# Tuning a minibinder against a helix-turn-helix domain protein

The target was a helix-turn-helix domain protein from a mine drainage metagenome, and the sequence used may be just one domain of it.

Target sequence: MAHKKKHALCYLRTHRRLWGLTQQDLAGLMGFQSAGHVSRIENGKRDPTIETALACEVLFGVSPSVMFPQAYDAVEERVMRDIHRLDGTLSDTSAVDLRKRELLSSAFARAITRPNAC

Starting 75-residue binder: SGEEEARQKEIDRLKRLIDFSSWGMINIRHIIRSLKLAKDAKSKKTKDRREAYEIAHAGTKALKKAFKKRLKELE

In silico complex, binder last:
Amino acid sequence: MAHKKKHALCYLRTHRRLWGLTQQDLAGLMGFQSAGHVSRIENGKRDPTIETALACEVLFGVSPSVMFPQAYDAVEERVMRDIHRLDGTLSDTSAVDLRKRELLSSAFARAITRPNAC
Amino acid sequence: SGEEEARQKEIDRLKRLIDFSSWGMINIRHIIRSLKLAKDAKSKKTKDRREAYEIAHAGTKALKKAFKKRLKELE
């Protein structure tokens, strides 16, 4: 299922305010031309790029999945569905396909034991 | 309200976890079948791997049951 929500829940504002950074300060650190871009990400009106999410981890020590849980959930749901589809195409008699299935099993296990992001 | 929004978010999360659990159980059954069909199916190594996946299947089933129970409480 593709991500269709108007807003993505994230904690960027929380962490920015905790450390006393203005939106303009953060825009400079992320390479944005304006504080407005930061505002749109904080309000869930724009998804972060991978560079932005990694920069948040560099700056705040918070992984992308923890900083942007709603975006992560959307990706997780799509990936898990595609993993299920792939699993259904694999052969029970192929050693290579068994190895693939073991990776998929690990992914399912991580998804079902992942802590609630809220 | 904020409480209703949080409740709905948890309902949505539980529904996804139930789906993931169901798909994971199917995947584990495929793995167990593959290990039964392996050339070394009777080796201790392969029997131990199969037992580990049987335990994983049972654990996933128990988690799915818990997710369904919690979902019913919230709906």

The site lay mostly on the target's helices between D73 and T113, along with nearby loop residues such as D92 and N116. It mixed hydrophobic side chains (M80, L98, F108, I112) with charged ones (D73, D87, R101, E102). The binder's first helix supplied most of the starting contacts, and its second helix added a few.

All structures here were computed, so read every binding effect as a prediction rather than a measurement. Each variant was built on the baseline, meaning the best design up to that point, and compared with it. Mutations always refer to the binder.

## 1. I26L/R49M/L63R

The complex with I26L/R49M/L63R was predicted to be far looser than with the starting design, which remained the baseline. Binder I26 had only grazed target H84 and D87, while R49 formed a salt bridge with target E102 and L63 rested against target I112. The variant could not be placed reliably. Removing a charge pair and putting a charge beside a hydrophobic residue were both plausible costs, but neither was tested alone.

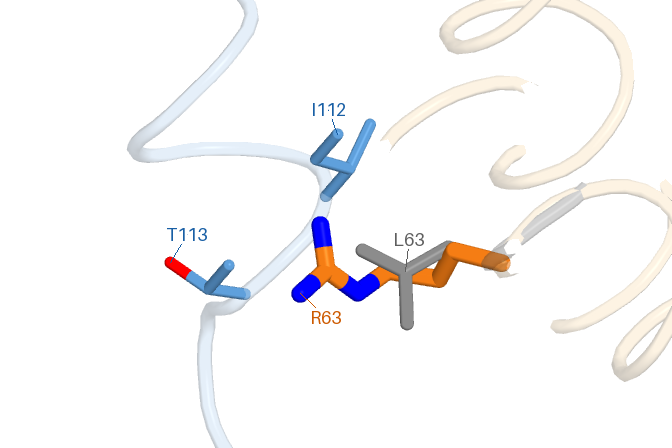
L63R near target I112 and T113, with the variant overlaid on the earlier pose (old side chain gray, new one orange, target residues blue). Here and below, any dashes link polar atoms that lie close in one sampled model; some don't hold up in repeat predictions, and the text doesn't count them.

## 2. K9R/H30G/R49K

K9R/H30G/R49K, when placed in the baseline, shifted predicted binding favorably and became the new baseline. Binder H30 had hydrogen-bonded to target D87 and R101, whereas G30 bonded to R101 through its backbone. R9 gained a contact with target L9, and K49 kept the salt bridge to target E102.

Elsewhere, binder N27 gained a hydrogen bond to target S105 and binder S34 reached target L98, while binder Y53 lost its bond to E102. Removing the histidine may have let the helix settle closer, but the credit belonged to the three mutations together.

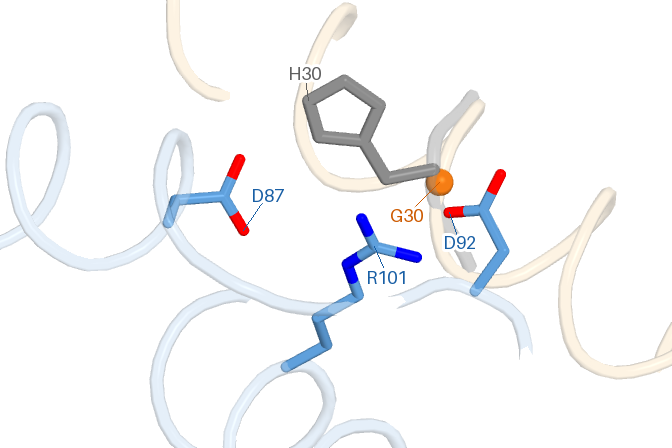
H30G with target D87, D92 and R101.

## 3. R33F

Binding was evaluated for R33F, which hurt it badly in the prediction. Binder R33 had lain against target D92 and formed a salt bridge with it, despite the like charge of target R101 nearby. With phenylalanine, no dependable binding arrangement emerged. An aromatic ring cannot pair with a carboxylate as arginine does, so the bridge probably mattered more than the repulsion.

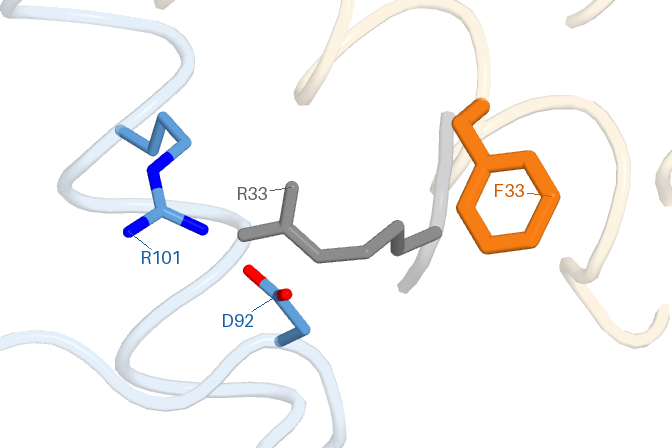
R33F with target D92 and R101.

## 4. F20Y

When it came to F20Y, predicted binding got better, and this variant became the baseline. Binder F20 had touched target E76, E77, M80 and A111, and tyrosine kept all of these but E77. A ring with a polar tip may suit this border between hydrophobic and acidic residues. No new hydrogen bond appeared, though, so the contacts did not explain the gain.

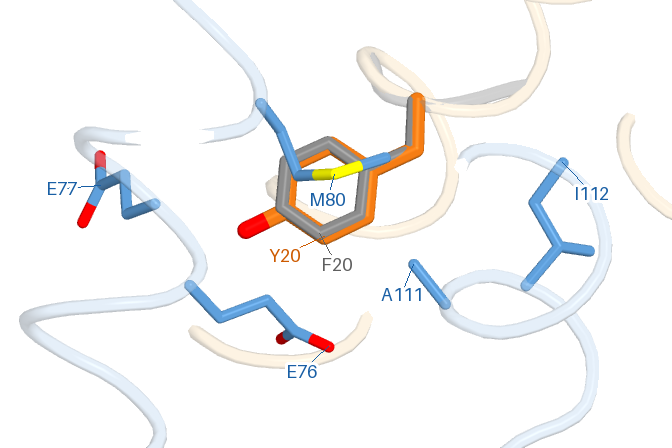
F20Y among target E76, E77, M80, A111 and I112.

## 5. R13M/N27Y/F67M

Here R13M/N27Y/F67M lowered predicted binding sharply. Binder R13 had contacted target N116, and F67 had contacted target I112. Binder N27 had hydrogen-bonded to target D87, S105 and the backbone of R101, while also touching F108. The variant's position on the target was uncertain. Tyrosine may have been too bulky for that polar network, although the other two mutations could have contributed.

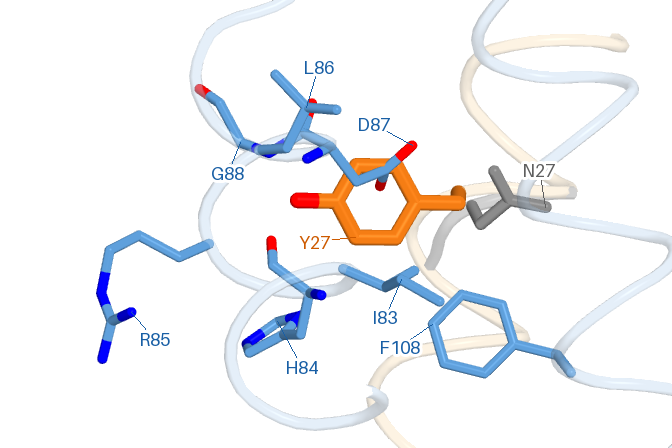
N27Y overlaid on the earlier pose, near target residues including H84, D87 and F108.

## 6. K44Q

The K44Q variant was predicted to engage the target about as strongly as the baseline did, and was not kept. Neither lysine nor glutamine at this second-helix position made a lasting target contact, which probably explained why the charge was dispensable.

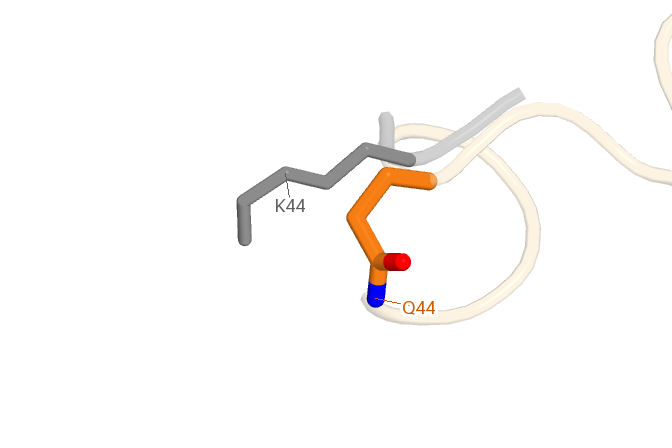
K44Q, with no target residue close enough to draw.

## 7. K65E

The complex with K65E was likely no different from the baseline complex, so K65 stayed. This second-helix position had no persistent contact with the target before or after. Even a charge reversal apparently mattered little away from the interface.

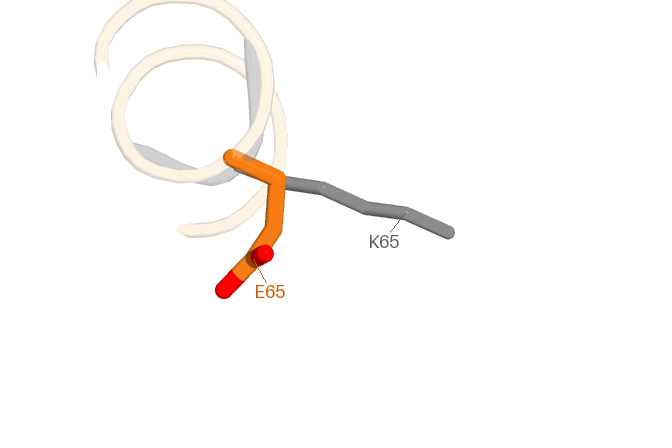
K65E, with no target residue near enough to show.

## 8. S21A

Placing S21A in the baseline left predicted binding about where it was, and it was not carried forward. Serine and alanine both just brushed target I112, suggesting that the binder's hydroxyl did little at the interface.

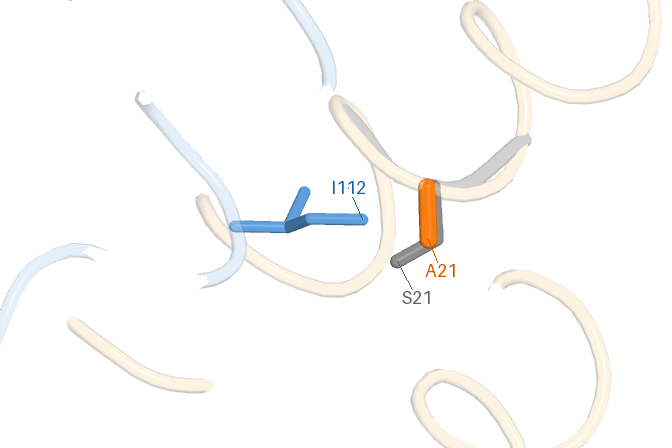
S21A beside target I112.

## 9. L37I

L37I neither helped nor hurt predicted binding appreciably, and the baseline stood. Binder L37 had rested against target D92, and isoleucine touched T93 as well. Binder Y20 also gained a hydrogen bond to the backbone of target E77. The extra contacts did not add up to a better design.

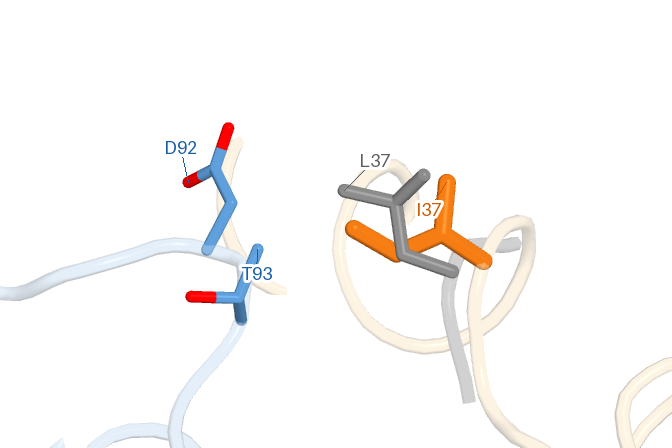
L37I with target D92 and T93.

## 10. R16E/L17F/N27R

As for R16E/L17F/N27R, predicted binding got much worse. Binder R16 had formed a salt bridge with target D73 and touched E77, L17 had met target I112, and N27 had held its hydrogen-bond network. Modelling gave no trustworthy complex. Glutamate would face two acidic target residues, and arginine might crowd position 27, but the three effects could not be separated.

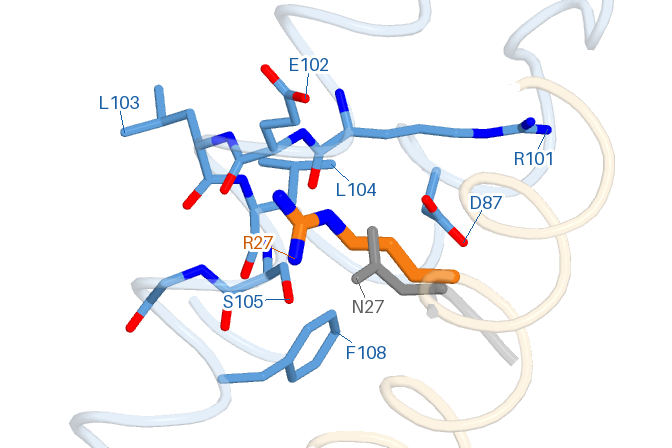
N27R overlaid on the earlier pose, near target residues including D87, R101, S105 and F108.

## 11. N27H

Here N27H alone lowered predicted binding by a large margin. Histidine kept the hydrogen bond to target D87 and lay against L104 and F108, but lost asparagine's bonds to S105 and the R101 backbone. A compact amide can donate and accept hydrogen bonds in a tight space, and the ring apparently could not match its geometry. That reading also fitted both earlier variants with larger residues here.

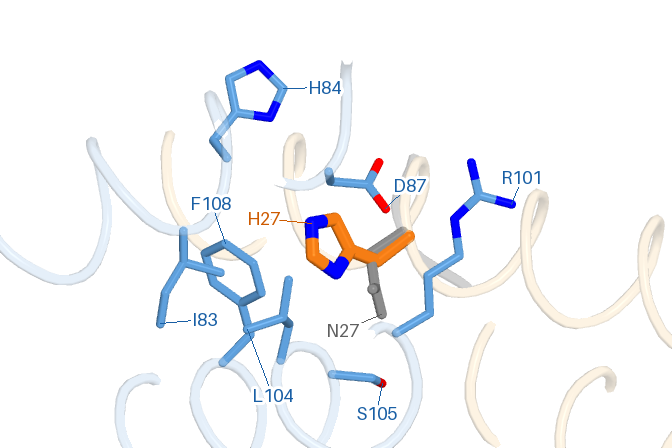
N27H among target residues including D87, R101, L104, S105 and F108.

## 12. R16K/S21D/L63F

The R16K/S21D/L63F variant was predicted to engage the target far less strongly than the baseline did. Binder R16 had paired with target D73, while S21 and L63 both bordered target I112. No convincing placement was found for the variant. Lysine kept the charge but has less reach than arginine, and aspartate brought a charge next to a hydrophobic patch. Either might have hurt, as might L63F.

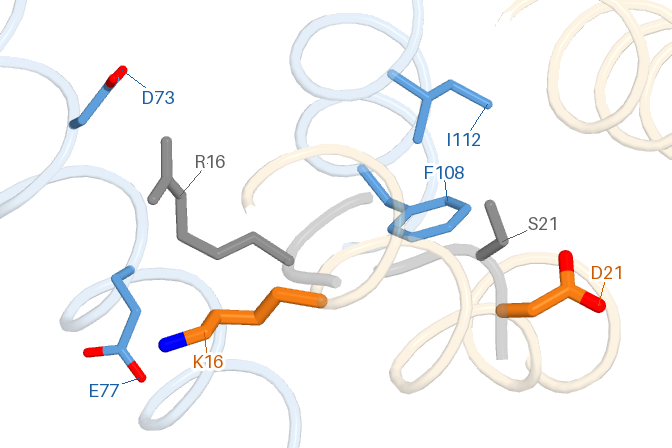
R16K and S21D with target D73, E77, F108 and I112.

## 13. L63Y

The complex with L63Y was likely about as tight as the baseline complex, and leucine was retained. Tyrosine preserved the contact with target I112 and added T113. There seemed to be room for a ring here, which made bulk at binder position 63 a less likely explanation for the previous result.

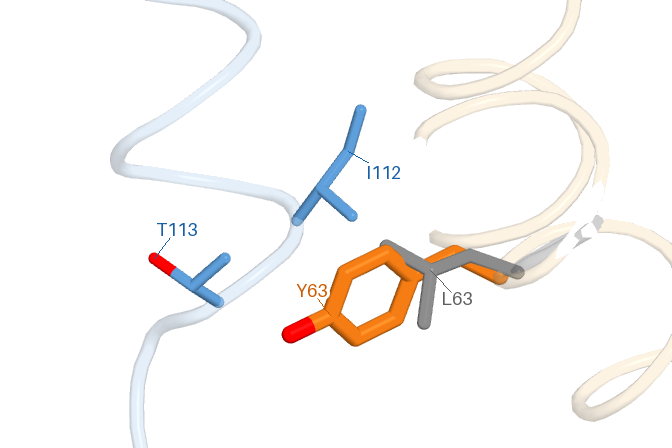
L63Y with target I112 and T113.

## 14. E5Q/Y20T/R33K

E5Q/Y20T/R33K, introduced into the baseline, shifted predicted binding very unfavorably. None of the new residues held a consistent target contact. Gone were binder E5's salt bridge to target K4, Y20's contacts with target E76, M80 and A111, and R33's bridge to target D92. Binder N27 also lost its bond to target S105, and binder I31 lost touch with target E102. The losses were too widespread to pin on one mutation.

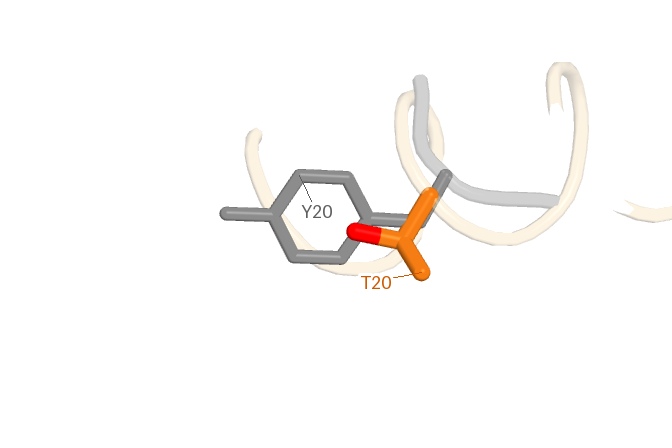
Y20T, with the old binder overlaid on the new pose and no target residue close enough to draw.

## 15. Y20V

Evaluated on its own, Y20V hurt predicted binding severely. Valine still touched target M80 and now met F108 and I112, but it gave up tyrosine's contacts with E76 and A111. Hydrophobicity alone seemed insufficient. Like threonine, valine is short and beta-branched, so it probably could not cover the same surface and may have suited the helix less well.

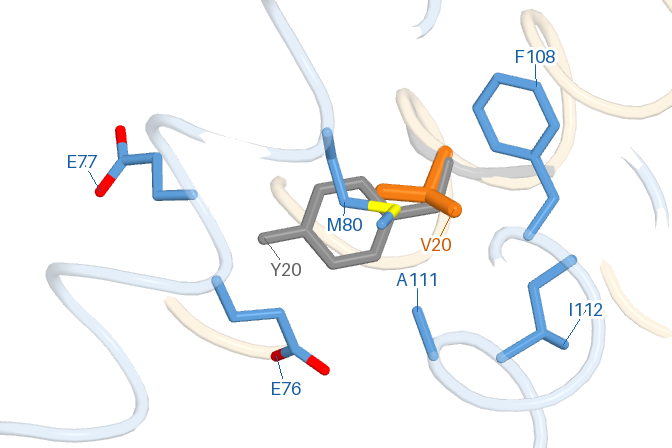
Y20V among target E76, E77, M80, F108, A111 and I112.

## 16. Y20W/I31D/K49N

With Y20W/I31D/K49N, predicted binding got far worse. Tryptophan kept tyrosine's partners and added target E77. Binder I31 had nestled against target L98, R101 and E102, whereas aspartate kept only R101 and hydrogen-bonded to S105. N49 lost the salt bridge to target E102.

Farther away, the binder lost its E10 bond to target N116, its R16 bridge to target D73 and its G30 bond to target R101. Binder R13 paired with target E76 but approached the like charge of R114. The changes at 31 and 49 looked costlier than the larger ring, though tryptophan was never tested alone.

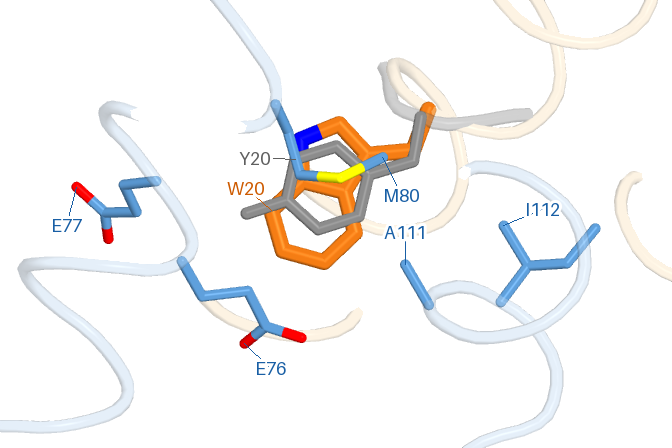
Y20W among target E76, E77, M80, A111 and I112.

## 17. S34H

Here S34H lowered predicted binding. Histidine kept serine's hydrogen bond to the backbone of target D92 and its contact with L98, and it also reached T93 and S94. However, the hydrogen bond to target R101 disappeared. A small hydroxyl linking the loop to R101 was probably worth more than the added surface.

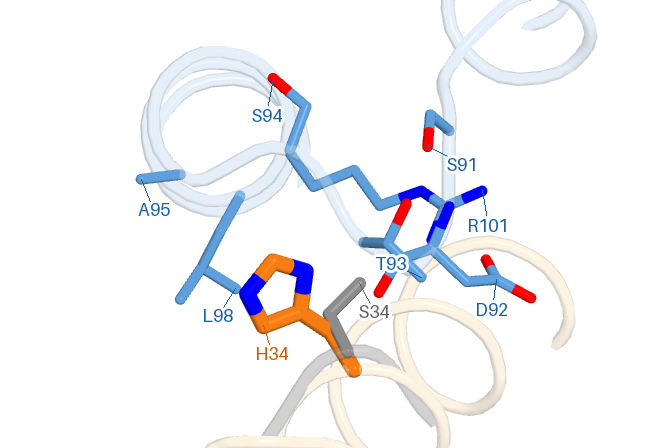
S34H beside the target's S91 to A95 stretch, L98 and R101.

## 18. F67H

The F67H variant was predicted to engage the target about as strongly as the baseline did, and was not adopted. Binder positions 67 and 63 both lost contact with target I112, while binder Y20 gained a hydrogen bond to the backbone of target E77. Either that bond compensated or these second-helix contacts contributed little.

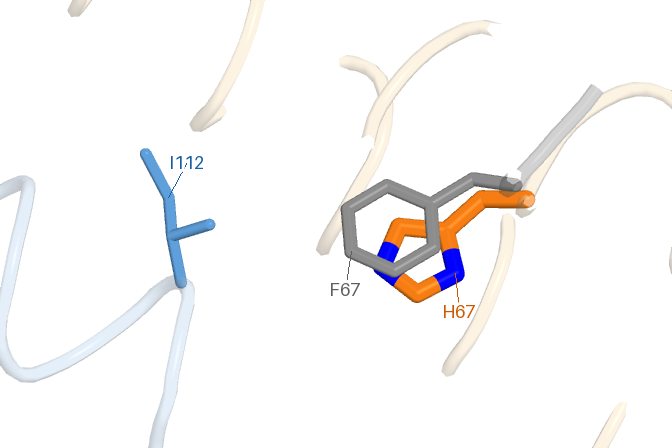
F67H near target I112.

## What this target wants from a binder

The best design was variant 4, carrying K9R/F20Y/H30G/R49K. It was predicted to bind far better than the starting design, with a confidently modelled interface.

Final sequence: SGEEEARQREIDRLKRLIDYSSWGMINIRGIIRSLKLAKDAKSKKTKDKREAYEIAHAGTKALKKAFKKRLKELE

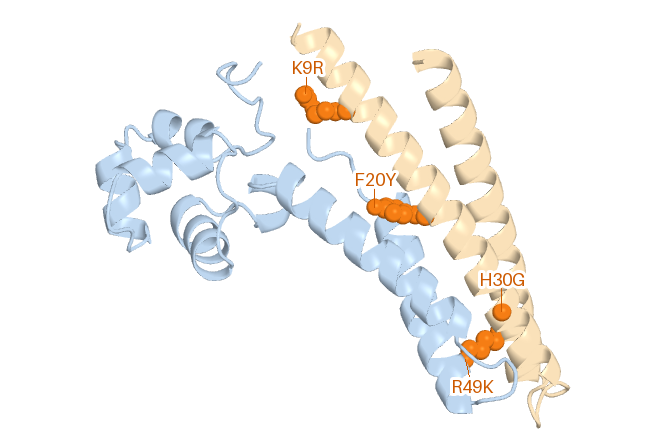
The final complex, with the target in pale blue, the binder in pale orange and the side chains that differ from the start as orange spheres.

The predictions favored an interface carried by the binder's first helix, and single mutations gave the clearest evidence. Position 20 needed an aromatic ring over target M80 and A111, with tyrosine preferred to phenylalanine. Position 27 favored asparagine, bonding to target D87, S105 and the R101 backbone. Position 33 favored arginine opposite target D92, and position 34 a small serine linking that loop to target R101.

Evidence from combined mutations was less certain, but it was consistent with keeping binder R16 opposite target D73, hydrophobic I31 against target L98, glycine at 30, and a positive charge at 49 for target E102. Binder W23 lay against target M80, R81, H84 and F108, but was never varied. Binder positions 21, 37, 44, 63, 65 and 67 each tolerated a single substitution without an expected gain.

The predictions argued against a short branched residue at 20, bulkier residues at 27 or 34, and trading the salt bridge at 33 for a hydrophobic ring. Preserving well-placed polar bonds appeared to matter more than touching extra target residues.